Side-chain changes in a minibinder against a DUF1330 protein

The target was a DUF1330 domain-containing protein from Stappiaceae: MKKGYIVARVQIHDPEGFKTYLDIGLPSLDRFGGRSLVLGGQYTTFEGQERERHVVIEFDSYQTALDCYNSPEYQAAAEIRKRYAETDLVVVEGT

The starting binder was a helical minibinder of 78 residues: SREELKREAFREAMELLMERAEKILRVRRRGESEEDKRRAREILDKIEELFEEGMREGGVDYAEVLRRVSELIEELAQ

The two are predicted to dock like this:
Amino acid sequence: MKKGYIVARVQIHDPEGFKTYLDIGLPSLDRFGGRSLVLGGQYTTFEGQERERHVVIEFDSYQTALDCYNSPEYQAAAEIRKRYAETDLVVVEGT
Amino acid sequence: SREELKREAFREAMELLMERAEKILRVRRRGESEEDKRRAREILDKIEELFEEGMREGGVDYAEVLRRVSELIEELAQ
Repeated sequence: MKKGYIVARVQIHDPEGFKTYLDIGLPSLDRFGGRSLVLGGQYTTFEGQERERHVVIEFDSYQTALDCYNSPEYQAAAEIRKRYAETDLVVVEGT
Repeated sequence: SREELKREAFREAMELLMERAEKILRVRRRGESEEDKRRAREILDKIEELFEEGMREGGVDYAEVLRRVSELIEELAQ
């Protein structure tokens, strides 16, 4: 069965605030079985706009990833995240 | 402190969840039965109790409270 993904690139302008967001926001993935394949690891940007943090979260399906993104707890965390960072985020189906 | 910032983030998340609950109720207002109104009030009371619990006690698992509130909001939307 094809997996689903949250893929994001993040630019953080308030590192302290962002850390507090992570403390309450990462657990919001748990109810949906999100698996962090990439979570702020080492990176090299070859093309496009520079971002400092890269995220890939894997879910059992595209719909599960959408359900997580649309959940009340995730949406509340996302609003807090937006205060401390700019994010390009997509939900996408894998192969 | 890190704990104070974390508690403030929890409060902000709860306020956003309460706003979402209020929005759901505004959408449902038309045609709502008395039973629906009582169920909604019970759910809102539970959410408020969880918020108060989260703000009062040291050692509270904020993520667990947020998860429980989120499930109640989803129930409210049904």

The site lay mostly on target helices. One stretch offered hydrophobic I24 and P27 among polar E16, T20, D23 and R31, while another ran from N70 through P72, A76 and I80 to R83. The binder's first helix spanned both stretches, and its third covered target I24, P27, R31, P72 and E73.

All the structures here were predicted, and every verdict on binding was computed from them rather than measured. Each candidate was made from the working design, meaning the best so far, and compared with it. Its substitutions were carried forward only where stated.

1. The F10L and L17Y candidate versus the starting design: it was predicted to bind far more weakly. In the binder's first helix, L17 had rested on target P72 and A76, while F10 only grazed target I24. The candidate could not be placed reliably on the target. Tyrosine may have been too bulky, or the binder's fold may have needed F10.

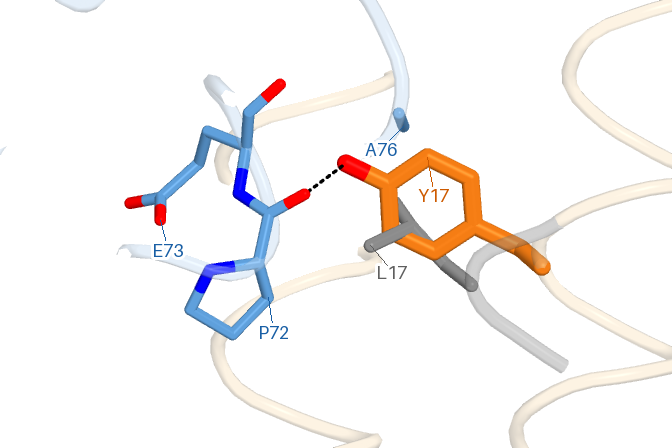
L17Y beside target P72, E73 and A76, with the old side chain gray, the new one orange and target residues blue. In every panel, a dashed line is a polar contact in that particular model; the text goes by what most predictions agree on, which may be fewer bonds.

2. When E12D, R20Y and R67W were introduced, predicted binding declined steeply. Binder E12 had formed a salt bridge with target R83, binder R20 had hydrogen-bonded to the backbone of target N70, and binder R67 had leaned on target R31. No dependable pose emerged. A shorter acid and two large rings could each have disturbed this polar arrangement.

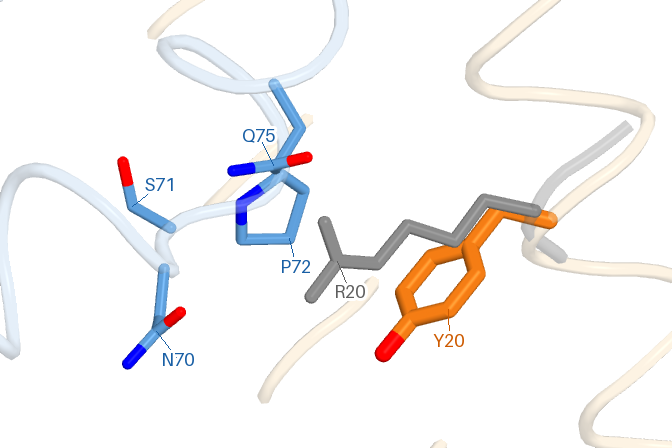
R20Y beside target N70, S71, P72 and Q75.

3. The predicted affinity conferred by A13L and R67H trailed that of the working design by a wide margin. Binder A13 had only brushed target I24, A76 and I80, whereas leucine pressed against them and A77. Binder H67 scarcely reached target R31, and binder E12, R20 and L66 lost contacts, suggesting that leucine had wedged the surfaces apart.

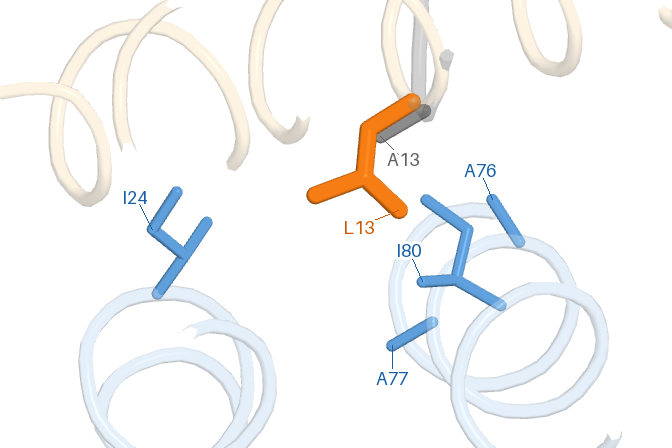
A13L among target I24, A76, A77 and I80.

4. Modeling suggested that R2E, L5T and L17V greatly loosened binding, leaving no trustworthy pose. Binder R2 had paired with target D23, which glutamate would be expected to repel. The other substitutions shortened first-helix leucines that had covered target E16, T20, P72 and A76, so lost packing may also have contributed.

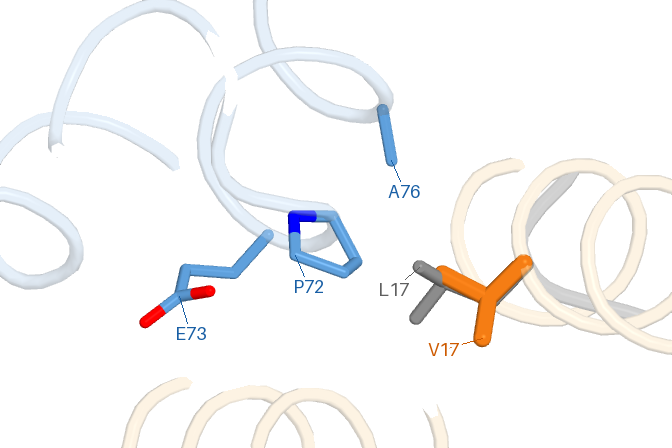
L17V near target P72, E73 and A76.

5. The L5S and A63I candidate versus the working design: predicted binding was weaker. Serine gave up binder L5's packing on target E16 and T20. The binder also sat differently, with its position 63 moving from target P27 to E79, I80, R83 and Y84. The branched isoleucine may have fitted poorly where alanine had been.

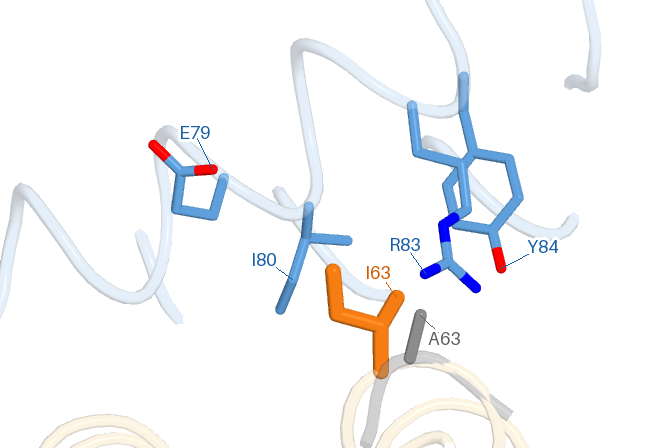
A63I with target E79, I80, R83 and Y84, the old binder laid onto the new pose.

6. When R2Y and E71M were introduced, predicted binding improved. Binder Y2 replaced the salt bridge to target D23 with a hydrogen bond, lay across target E16, K19 and T20, and bonded to the K19 backbone. Binder M71 packed against target R31 as glutamate had, and binder K6, Y62 and A63 gained contact with target I24. Tyrosine's broad ring and polar tip plausibly suited this helix surface, though its share of the gain was not isolated. This became the working design.

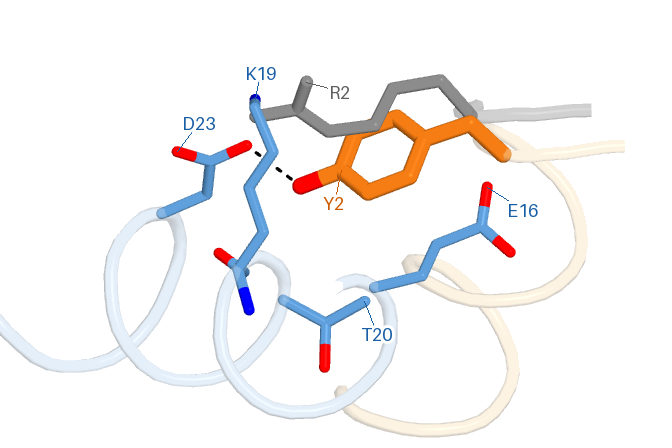
R2Y beside target E16, K19, T20 and D23.

7. The computed affinity with K6N, M71Q and I73L fell far below that of the working design. Binder N6 kept target I24 but lost D23, while binder Q71 and L73 still met target R31 and P72, respectively. Elsewhere the binder gained some packing and lost its bond to target N70. These modest shifts did not explain so large a drop.

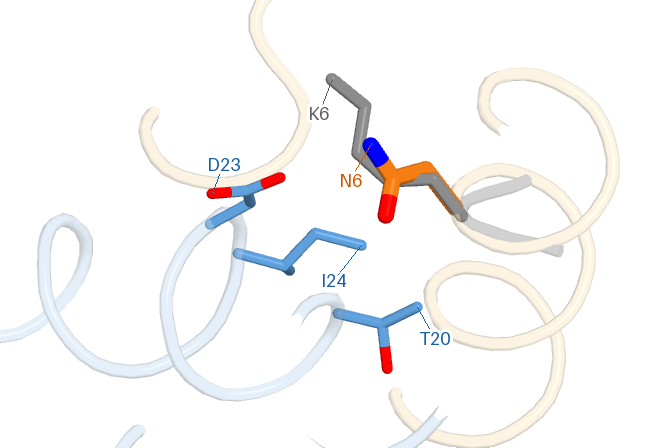
K6N near target T20, D23 and I24.

8. The modeled complex suggested that R20Y and S70D loosened binding severely. Binder S70 had hydrogen-bonded to target R31 and E73, and an aspartate there would have faced E73's negative charge. That may have encouraged the different pose, in which binder D70 paired with target R83 and binder Y20 lay among target T20, I24, I80 and Y84.

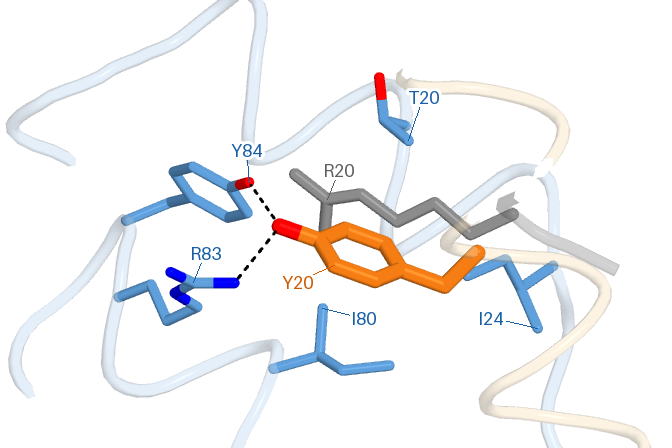
R20Y with target T20, I24, I80, R83 and Y84, the old binder laid onto the new pose.

9. The F10G, L16K and S70A candidate versus the working design: it was predicted to bind much more weakly. Binder A70 kept its packing but lost the hydrogen bonds to target R31 and E73, and binder K16 met target A76 and E79 as leucine had. Glycine at binder position 10 still grazed target I24, but replacing a large ring with so flexible a residue may have destabilized the first helix.

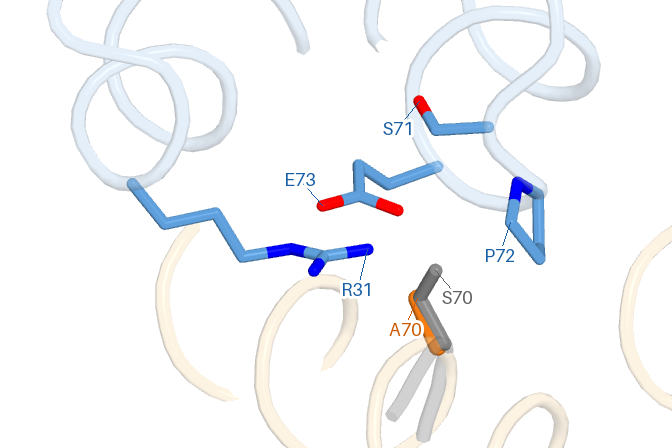
S70A beside target R31, S71, P72 and E73.

10. When F10H, I73Y and E74N were introduced, computed binding declined sharply, and the binder's placement became uncertain. Binder I73 and E74 had both rested on target P72, with E74 also forming a salt bridge to target R31. Crowding the proline, removing the charge and making binder position 10 more polar were all possible causes.

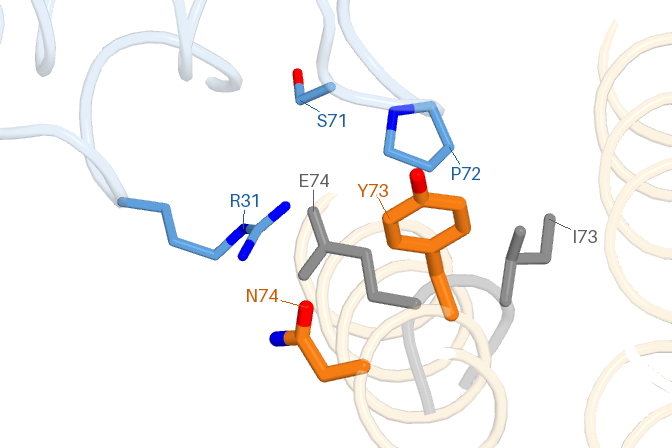
E74N and I73Y with target R31, S71 and P72, the candidate laid onto the earlier design's pose.

11. The expected affinity conferred by Y2S, R20Q and R38E lagged far behind that of the working design. Serine kept none of binder Y2's contacts, and binder K6, Y62 and A63 let go of target I24, hinting that the ring had helped seat the wider interface. Binder Q20 bonded to the backbone of target P72 instead of N70. Position 38, on the binder's second helix, made no lasting target contact in either form.

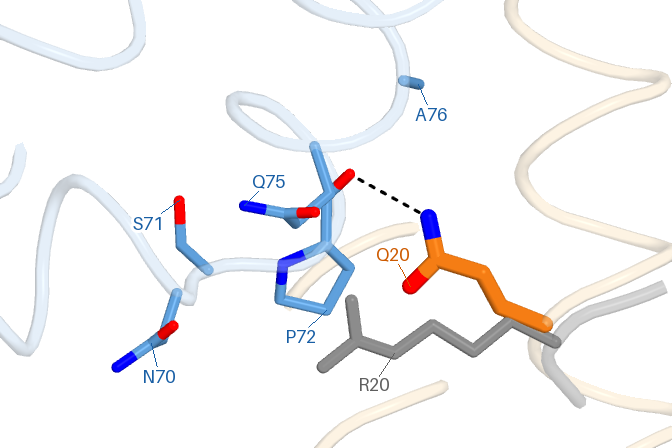
R20Q near target N70, S71, P72, Q75 and A76.

12. The modeled complex suggested that A13L and E74N loosened binding. Binder L13 again pressed into target I24, A76, A77 and I80, while binder N74 met target R31 with a hydrogen bond in place of a salt bridge. Binder R20 traded its bond to target N70 for a salt bridge with target E79. The added contacts apparently did not make up for crowding or the lost charge.

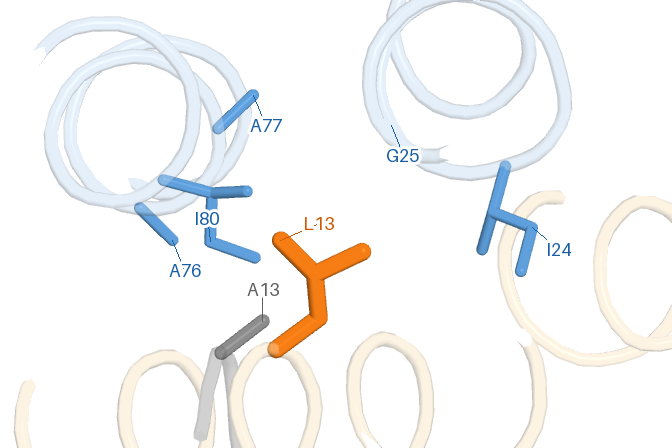
A13L among target I24, G25, A76, A77 and I80.

13. The L5M and E74Q candidate versus the working design: modeled binding was weaker. Binder M5 reached target T20 as well as E16, but binder Y2 lost target E16 and binder K6 lost target I24. Glutamine kept binder E74's length and its packing on target P72, yet offered target R31 only a neutral hydrogen bond, another hint that the charge mattered.

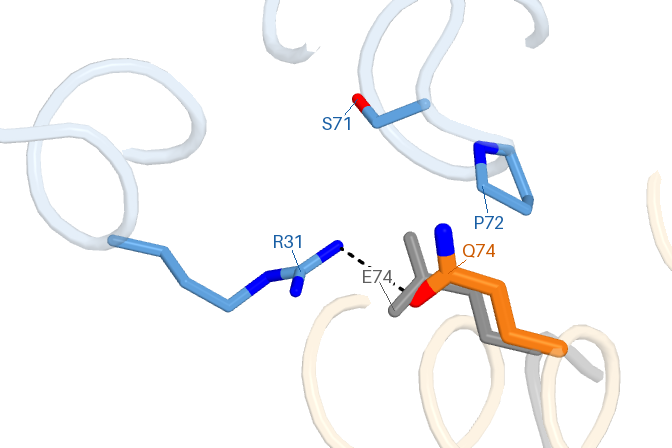
E74Q beside target R31, S71 and P72.

14. When F10I, A63K and L66E were introduced, predicted binding dropped heavily, with no reliable pose. Binder A63 and L66 had together covered target I24 and P27, and burying charges against that hydrophobic patch would probably have been costly. Binder F10 was replaced as well, so the charges may not have been the whole cause.

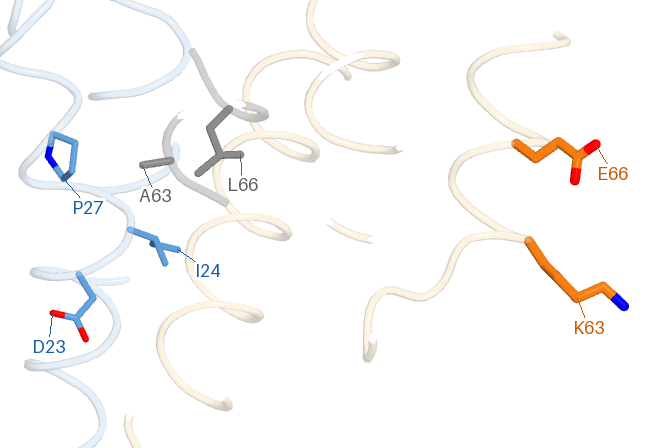
A63K and L66E with target D23, I24 and P27, the candidate laid onto the earlier design's pose.

15. The predicted affinity conferred by A9S, R67V and S70G exceeded that of the working design. Binder S9 hydrogen-bonded to target T20, which alanine had hardly reached. Binder V67 packed against target S28 as well as R31, and removing the arginine may have eased repulsion from R31. Binder G70 gave up serine's hydrogen bonds and binder R20 lost its bond to target N70, so those bonds were dispensable in this setting. All three substitutions entered the working design, their separate effects unknown.

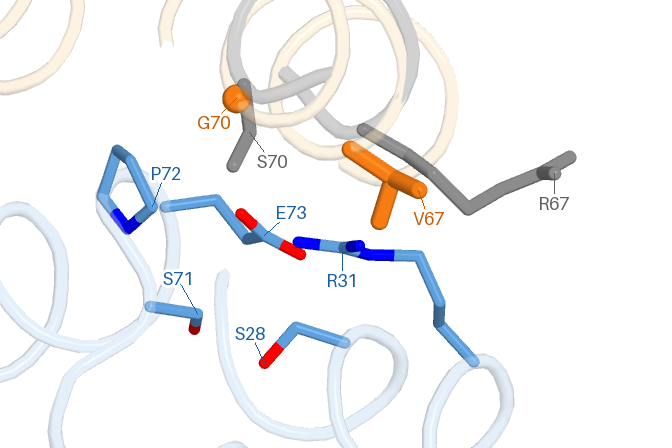
S70G and R67V near target S28, R31, S71, P72 and E73.

16. The modeled complex suggested that Y2R and G70S greatly loosened binding. Both restored starting residues without restoring their contacts: binder R2 had no stable partner, and binder S70 merely skimmed target T20. Binder K6 and Y62 also came off target I24, as they had when Y2 was replaced before.

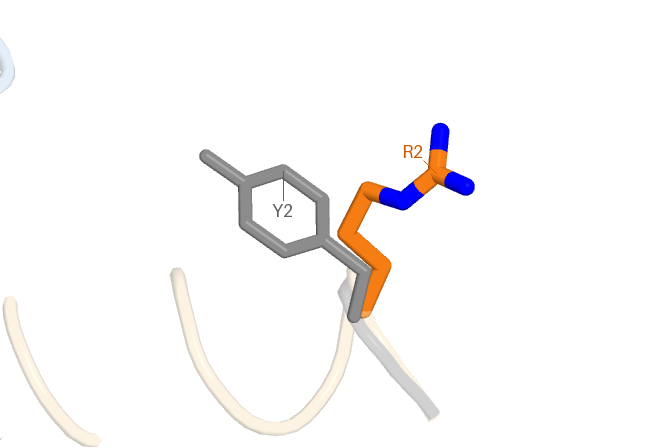
Y2R with the old binder laid onto the new pose and no target residue close enough to draw.

17. The L5R and V27A candidate versus the working design: they were predicted to bind about equally. Binder R5 kept packing on target E16 and formed salt bridges with target D14 and E16, but left T20, and binder Y2 lost its bond to that residue's backbone. Gains and losses may have canceled. Binder position 27 had no regular target contact either way, and neither substitution was kept.

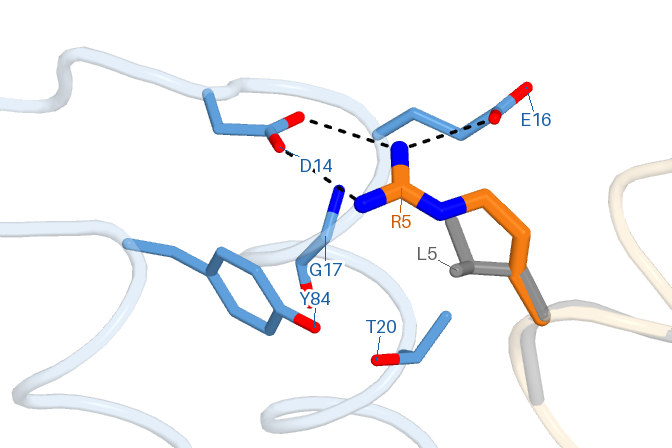
L5R with target D14, E16, G17, T20 and Y84.

18. When K6L and A63S were introduced, predicted binding held roughly steady. Binder L6 kept target T20 and I24 while losing D23, suggesting that lysine's hydrocarbon stem had been its more useful part. The small binder S63 still fitted against target I24 and P27, although binder Y62 slipped off I24. The working design stayed as it was.

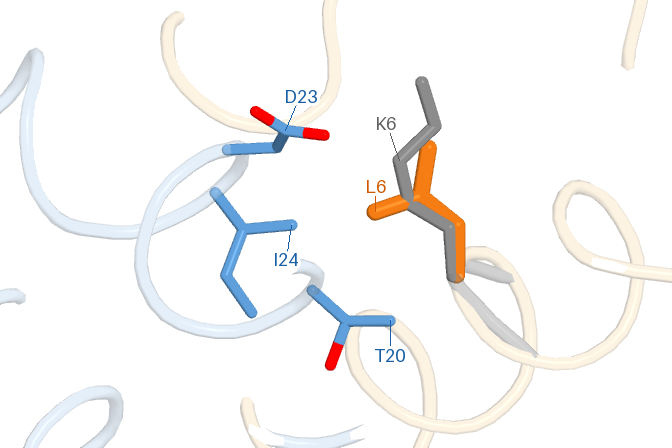
K6L beside target T20, D23 and I24.

The best design overall was candidate 15, which carried R2Y, A9S, R67V, S70G and E71M. Its interface was modeled with confidence, and it was predicted to bind far better than the start.

Its sequence was: SYEELKRESFREAMELLMERAEKILRVRRRGESEEDKRRAREILDKIEELFEEGMREGGVDYAEVLVRVGMLIEELAQ

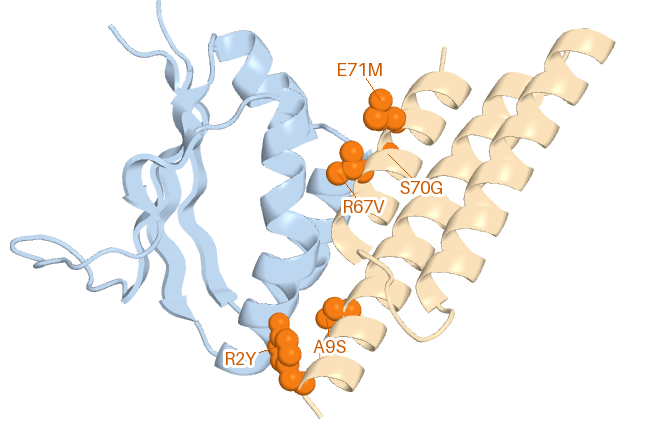
The whole final complex, with the target pale blue, the binder pale orange and side chains that differ from the start as orange spheres.

On the binder's first helix, the predictions favored tyrosine at position 2, lying across target E16, K19 and T20 and bonding to D23. Binder S9 added a hydrogen bond to target T20, binder E12 paired with target R83, and binder L16, L17 and R20 covered the surface around target P72 and A76. Binder positions 5 and 6 tolerated some other long side chains, namely arginine at 5 and leucine at 6.

On the third helix, they favored binder Y62, L66 and a small residue at 63 over the target's I24 and P27 patch. Around target R31, they preferred uncharged packing from binder V67 and M71, glycine at 70 and a negative charge at 74, with binder I73 resting on target P72.

The predictions argued against enlarging binder A13, neutralizing E74, placing charges at 63 and 66, or replacing L17 or R20. Every candidate that replaced binder F10 also fared far worse, despite that residue's slight contact with the target. Because substitutions always came in groups, each of these preferences remained an inference from the combinations tried.